Side chains at the interface of a minibinder and a beta flower protein

One phenylalanine stood out at this site, projecting from a helix near the end of the target chain into a cluster of binder side chains. The target was a 4-fold beta flower domain-containing protein from Alphaproteobacteria, and the binder was a helical miniprotein of 89 residues.

The target sequence: MAMYVYSTEGEPIGFLFETCIYDLEGTPLGRIVGSRVHRIDGSYAGEWFKEMVVDRPTARPRSIPPIVAPEPRTPPGTGTRRRVVVDYGYADSFQRLYEVTAFSQAAE

The starting binder: GINLSDAEQRTLRRYAQFMLRMFRRRLKRFSGSAKLAGYAAEAIAILELMLPLAEGENTPENNQKAFILFKRFKRVLARFEAQLRREAQ

Co-folded model of the target and the binder:
């Protein structure tokens, strides 16, 4: 079953099918392993929390081997709407799934 | 200059598009806070400069310009998020 992924401000920004996260156009972006979210190349992007990808200050990031990207998928058919926001104090990290690795490496 | 593959350049375009949509909504939602609206407008301005570089010719020169904007954007994003937490207190 697919479910929407939300920003910390309640906007639907992607969806989850099995262990893989997709953008709303159906492009695979990454995978959940335990509480961690990884890009297709295996690098750490953030923590899976309450249908969000967030930055948690106490997290211990680590990488995994690159994964085989699944085929593109159609998003869930029920349409999208904002959900009620509960402020847990975390910042969004979903955008890290779109970050270009060369830029991240050059910035360090 | 920074070398990007064509796929990486497309990823940069998607990043800029995604973040633009986010900050345009933030600018409207937080229009009642001068600080949050100011950071959101600054973020939008930076992203509007970054997007055409990601849509244009894939050259190390253009990619270096986009990288400078990416670093500036990341700082504004952090300031917006810190200010958002302060206002939620």
């Amino acid at each position: 079953m697919a479910m929407y992924v939300y920003s910390t401000e309640g906007e639907p920004i992607g969806f989850l099918f099995e262990t893989c996260i997709y953008d709303l156009e159906g492009t695979p972006l990454g995978r959940i392993v335990g509480s961690r979210v990884h890009r297709i190349d295996g690098s750490y992007a953030g923590e899976w929390f309450k249908e969000m990808v967030v930055d948690r200050p106490t997290a211990r990031p680590r990488s995994i081997p690159p994964i085989v990207a699944p085929e593109p998928r159609t998003p869930p058919g029920t349409g999208t709407r904002r959900r009620v926001v509960v402020d847990y104090g975390y910042a969004d990290s979903f955008q890290r799934l779109y970050e270009v690795t060369a830029f991240s490496q050059a910035a360090e | 200059g920074i070398n990007l593959s064509d796929a990486e350049q497309r990823t940069l375009r998607r990043y800029a598009q995604f973040m633009l949509r986010m900050f345009r909504r933030r600018l409207k939602r937080f229009s009642g806070s001068a600080k949050l609206a100011g950071y959101a407008a600054e973020a939008i301005a930076i992203l509007e400069l970054m997007l055409p570089l990601a849509e244009g010719e894939n050259t190390p020169e253009n990619n270096q310009k986009a990288f400078i904007l990416f670093k500036r954007f990341k700082r504004v994003l952090a300031r917006f998020e810190a200010q958002l937490r302060r206002e939620a207190q």

All structures and binding changes were computed rather than measured, reflecting how a structure prediction model judged each variant's interface.

That phenylalanine, target Phe103, met binder Ile2, Leu4, Leu12, Ala66, Phe67 and Phe70. Farther along, arginines on the binder's first helix paired with target Glu9, Glu11 and Asp92. Each candidate was built on the best design so far, the incumbent, and compared with it. All substitutions were in the binder.

The first candidate changed Ile2 to Leu in the opening loop and Glu8 to Trp in the first helix, residues that had touched target Phe103 and Val100, respectively. Predicted affinity fell sharply. Leu2 added target Ala107 and Trp8 added Ala102, but binder Ala66 lost Phe103, suggesting that the new shapes disturbed neighboring packing.

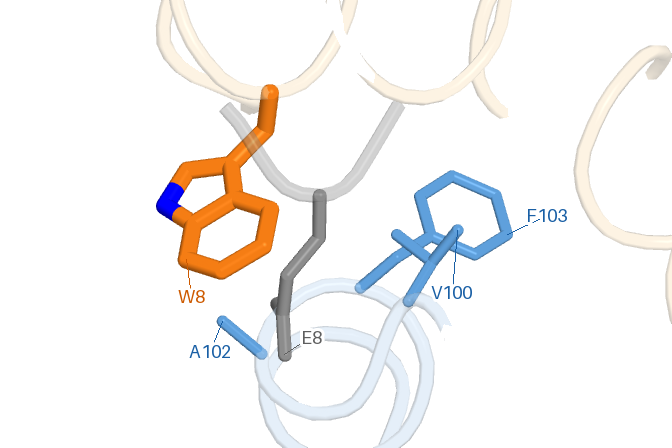
Glu8 to Trp, with the old side chain gray, the new one orange, and target Val100, Ala102 and Phe103 blue. Throughout, dashed lines are the polar contacts of just the one model drawn; the text counts only contacts that most of the models share.

Next came Phe18 to Tyr and, in the third helix, Ala66 to Met. Phe18 had rested against target Ile13, Phe94, Gln95 and Tyr98, and Ala66 against Phe103. The pair was predicted to be harmless. Both replacements kept those partners, so there was apparently room for a hydroxyl and a flexible chain.

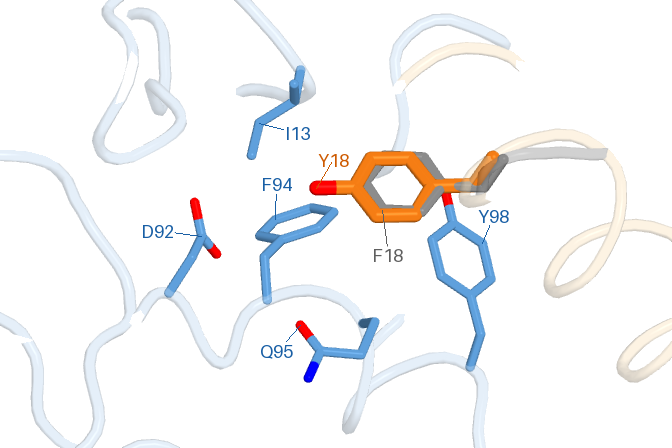
Phe18 to Tyr among target Ile13, Phe94, Gln95 and Tyr98.

Glu8 to Pro and Ala66 to Gly altered the residues facing target Val100 and Phe103. This was predicted to be very harmful. The binder shifted, and its Ile2, Leu4 and residue 66 all left Phe103. Proline and glycine both tend to destabilize helices, so either could have been responsible.

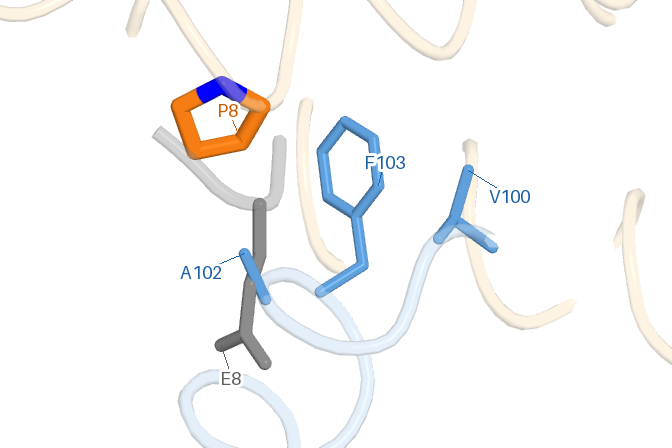
Glu8 to Pro near target Val100, Ala102 and Phe103.

Another candidate combined Tyr15 to Ile with Phe67 to Tyr. Tyr15 had lain across target Gln95, Tyr98 and Glu99, and Phe67 across Phe103, Ala106 and Ala107. Predicted affinity fell steeply. Tyr67 hydrogen bonded to the Ala107 backbone, but Ile15 retained only Tyr98. Losing a broad ring may have cost more than the bond repaid.

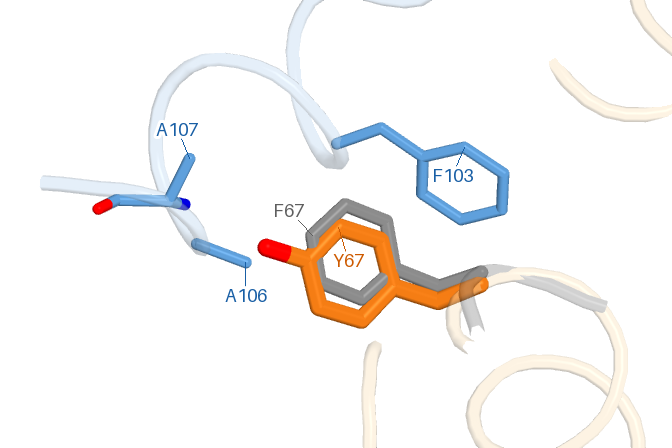
Phe67 to Tyr beside target Phe103, Ala106 and Ala107, with the old binder overlaid on the new pose.

Thr11 to Ile came with Ala66 to Leu. Thr11 had contacted target Tyr98 and Val100, and Ala66 had contacted Phe103. The combination was predicted to be harmful. Those contacts survived, but binder Tyr15 and Phe70 lost target Glu99, perhaps because the larger branched side chains changed how the helices sat.

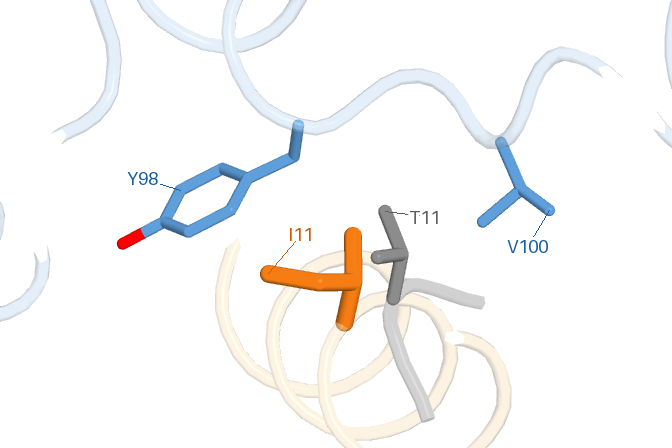
Thr11 to Ile beside target Tyr98 and Val100.

Glu8 to Gln was paired with Phe30 to Tyr. Glu8 had leaned on target Val100, while Phe30 had only grazed target Glu9. Predicted affinity held about level. Gln8 kept Val100, suggesting that the charge was dispensable, and Tyr30 hydrogen bonded to Glu9. The starting design remained the incumbent.

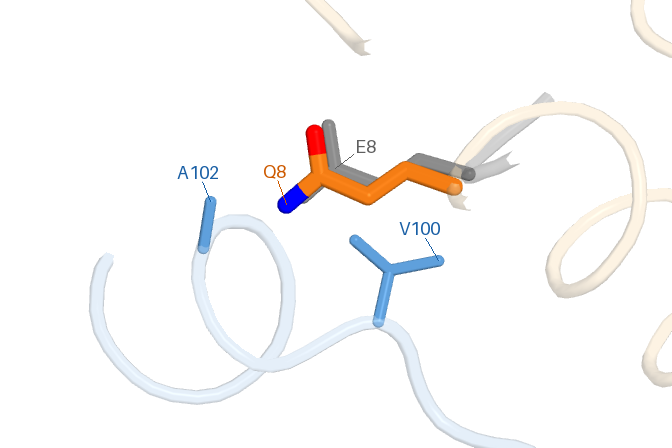
Glu8 to Gln near target Val100 and Ala102.

Phe30 to Tyr, at the fringe of target Glu9, appeared again with Leu49 to Gln, at a second-helix position lacking any stable target contact. Predicted affinity rose, and both substitutions were carried forward. Tyr30 both hydrogen bonded to Glu9 and lay against it, while Gln49 stayed off the target. A hydroxyl suits a carboxylate, but Tyr30 had brought no gain alongside Gln8, so it could not take sole credit.

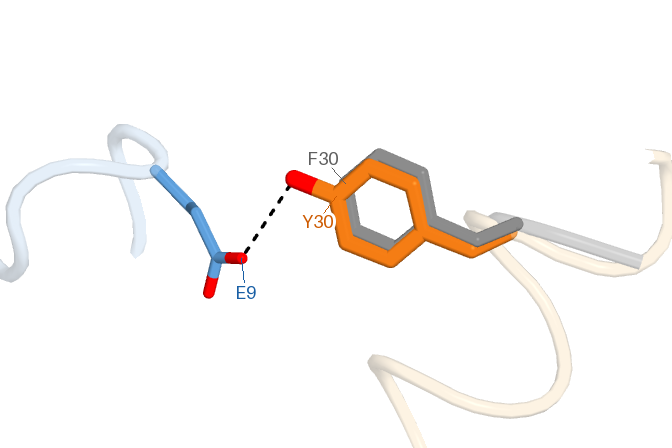
Phe30 to Tyr beside target Glu9.

The new incumbent received Leu12 to Trp and Arg29 to Gly. Leu12 had touched target Phe103, and Arg29 had sat near the similarly charged target Arg82. This candidate was predicted to be harmful. Trp12 added target Val100, but Gly29 made no lasting contact and binder Tyr30 no longer rested on Glu9. Glycine may have loosened the helix, or tryptophan crowded its neighbors.

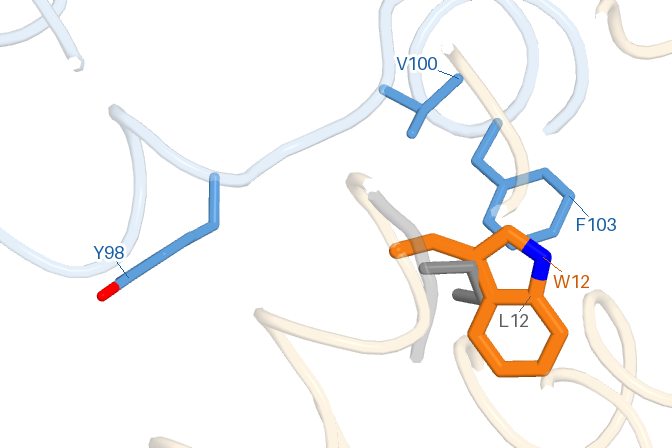
Leu12 to Trp among target Tyr98, Val100 and Phe103.

Leu84 to Lys and Ala88 to Arg changed the end of the third helix, which had only brushed target Glu9 and Asp87. The pair was predicted to be helpful and was kept. Lys84 formed a salt bridge with Glu9, and Arg88 with Asp87. Long, positive side chains plausibly complemented these acidic loop residues.

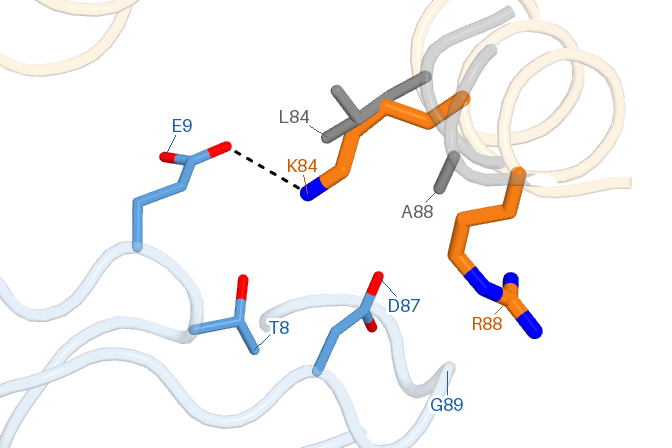
Leu84 to Lys and Ala88 to Arg near target Glu9 and Asp87.

Then came Phe18 to Lys, at the patch around target Ile13 and Phe94, and Tyr30 to Glu, at the hydrogen bond to target Glu9. Predicted affinity fell. Lys18 found salt bridges with target Asp23 and Glu25 but kept only Tyr98 from its old patch, and Glu30 disengaged. Lost aromatic packing and repulsion from Glu9 were both likely costs.

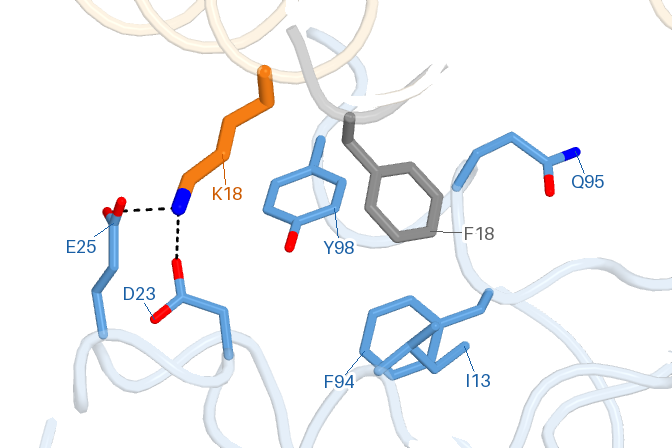
Phe18 to Lys among target Ile13, Asp23, Glu25, Phe94 and Tyr98.

Ser5 to Thr changed a loop residue clear of the target, while Glu8 to Asp shortened a neighbor of target Val100. These were predicted to be harmless, though neither was retained. Thr5 stayed clear and Asp8 still reached Val100, so the shorter acid apparently sufficed.

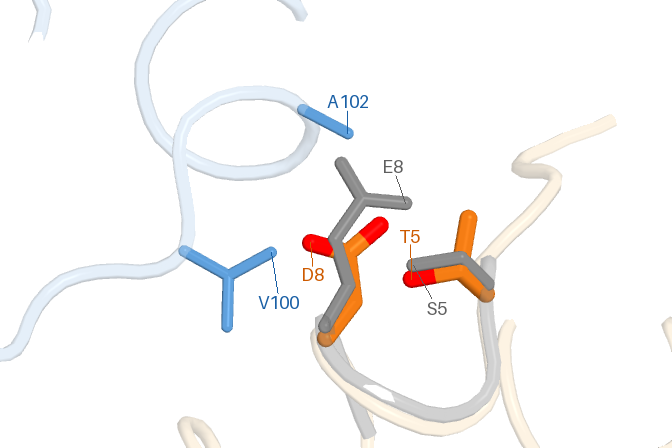
Ser5 to Thr and Glu8 to Asp, with target Val100 and Ala102.

Arg26 to Met accompanied Leu77 to Ala. Arg26 had bridged target Glu9 and Asp92, and Leu77 had skimmed target Gln95. A fall in predicted affinity followed. Met26 still touched Glu9, while Ala77 had no steady partner. Losing the salt bridges was the likelier cause, even though binder Arg29 picked up one with Glu9.

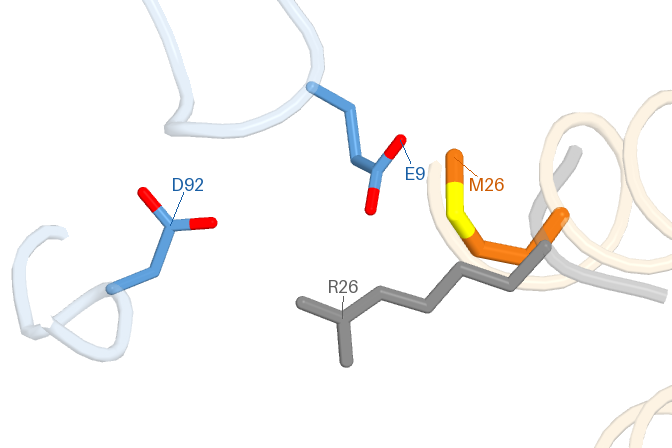
Arg26 to Met beside target Glu9 and Asp92.

Phe73 to Asn changed a third-helix residue with no regular target partner, and Arg88 to Ala removed the side chain paired with target Asp87. Predicted affinity rose, making this the incumbent. Asn73 remained unengaged and Ala88 scarcely reached Asp87. Elsewhere, binder Lys71 met target Ala107, and binder Leu77 replaced Tyr15 against target Gln95. The contacts did not clearly explain the gain.

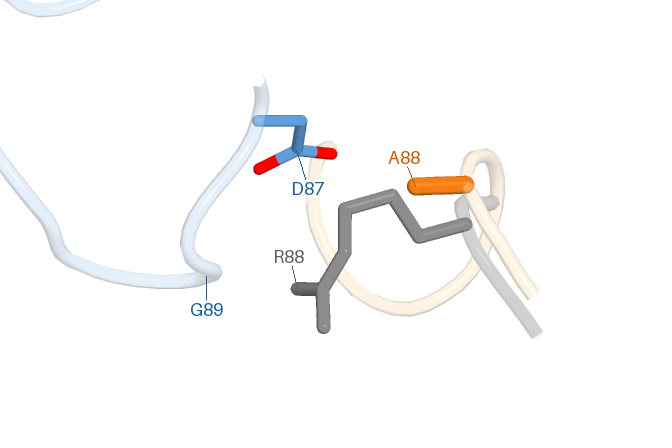
Arg88 to Ala near target Asp87 and Gly89.

Glu8 to Ser and Phe67 to Pro followed. Glu8 had covered target Val100, and Phe67 had spanned target Phe103, Ala106 and Ala107. Together they were predicted to be harmful. Ser8 hardly reached Val100, and Pro67 kept only Phe103. Both smaller residues probably gave up useful packing, and proline may also have strained the helix.

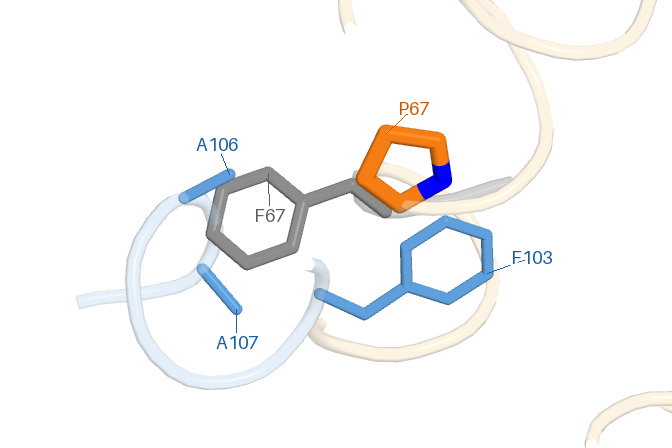
Phe67 to Pro beside target Phe103, Ala106 and Ala107.

Tyr15 to Phe was tried with Lys84 to Tyr. Tyr15 had contacted target Tyr98 and Glu99, and Lys84 had paired with target Glu9. Predicted affinity fell. Phe15 kept its partners, but Tyr84 had none, and binder Arg26 lost its bridge to target Asp92. That pointed toward weaker charge pairing, without clearing the missing hydroxyl of blame.

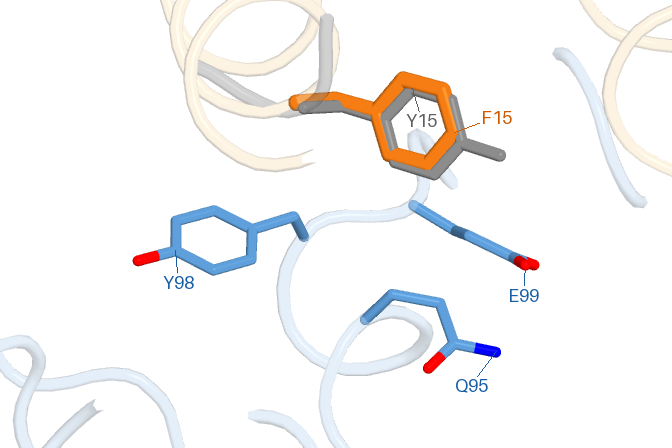
Tyr15 to Phe among target Gln95, Tyr98 and Glu99.

Ala66 to Glu and Leu77 to Phe replaced residues touching target Phe103 and Gln95. Predicted affinity was essentially unchanged, and the incumbent stayed. Both contacts persisted, and Phe77 also reached target Asp92. These positions seemed to accept the added bulk without rewarding it.

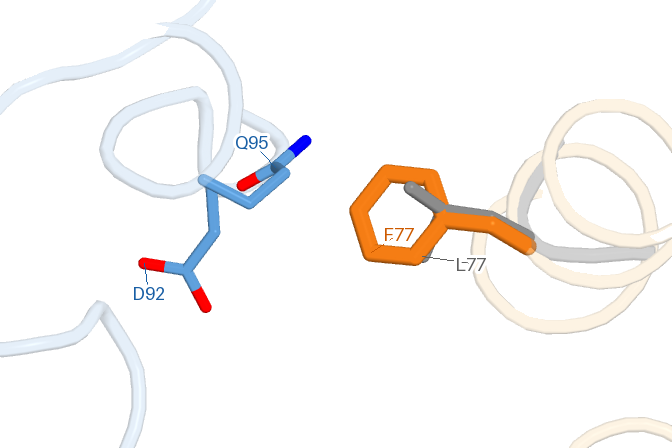
Leu77 to Phe beside target Asp92 and Gln95.

Lys71 to Arg changed a neighbor of target Ala107, and Ala78 to Arg a residue outside the interface. The candidate was predicted to be harmless but was not adopted. Arg71 only grazed Ala107 and Arg78 found no partner, suggesting that both positions were peripheral.

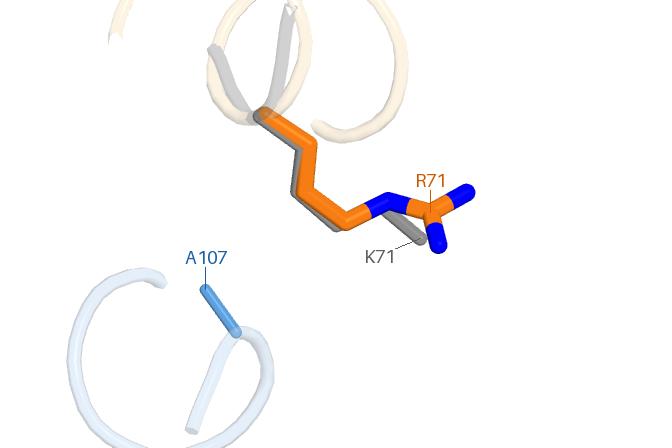
Lys71 to Arg near target Ala107.

The best design overall was therefore the candidate that introduced Asn73 and restored Ala88. It differed from the start by Phe30 to Tyr, Leu49 to Gln, Phe73 to Asn and Leu84 to Lys, and its predicted affinity was far higher.

Its sequence: GINLSDAEQRTLRRYAQFMLRMFRRRLKRYSGSAKLAGYAAEAIAILEQMLPLAEGENTPENNQKAFILFKRNKRVLARFEAQKRREAQ

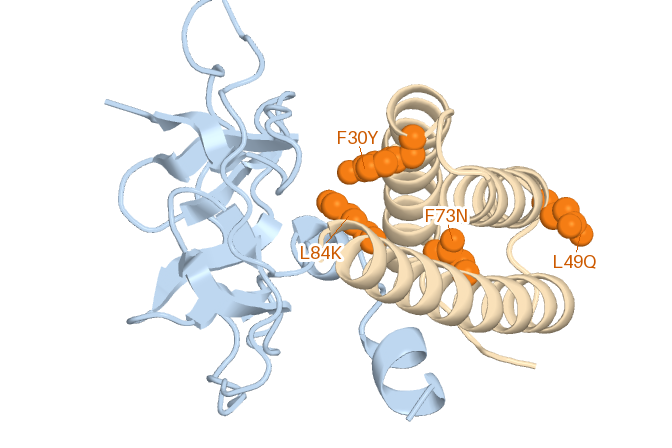
The final complex, with the target pale blue, the binder pale orange and side chains that differ from the start as orange spheres.

Taken together, the predictions favored a binder that offered nonpolar packing to the target's helices and positive charge to its acidic loops. Binder Ile2, Leu4, Leu12, Phe67 and Phe70 gathered around target Phe103. Aromatic rings at binder positions 15 and 18 covered the surface around target Tyr98, with either Phe or Tyr serving at 18. Around target Glu9, Glu11 and Asp92, the favored partners were binder Arg25, Arg26 and Lys84, with Tyr30 donating a hydrogen bond. Binder position 8 accepted Glu, Gln or Asp, and position 66 accepted Ala, Met or Glu.

Because substitutions came in pairs, individual blame remained an inference. Still, the predictions argued against proline or glycine in the contacting helices, losing the rings at binder positions 15, 18 or 67, and removing the positive charge at 26 or 84. Extra bulk at positions 8, 11 or 12 also accompanied lower predicted affinity, even where it added contacts.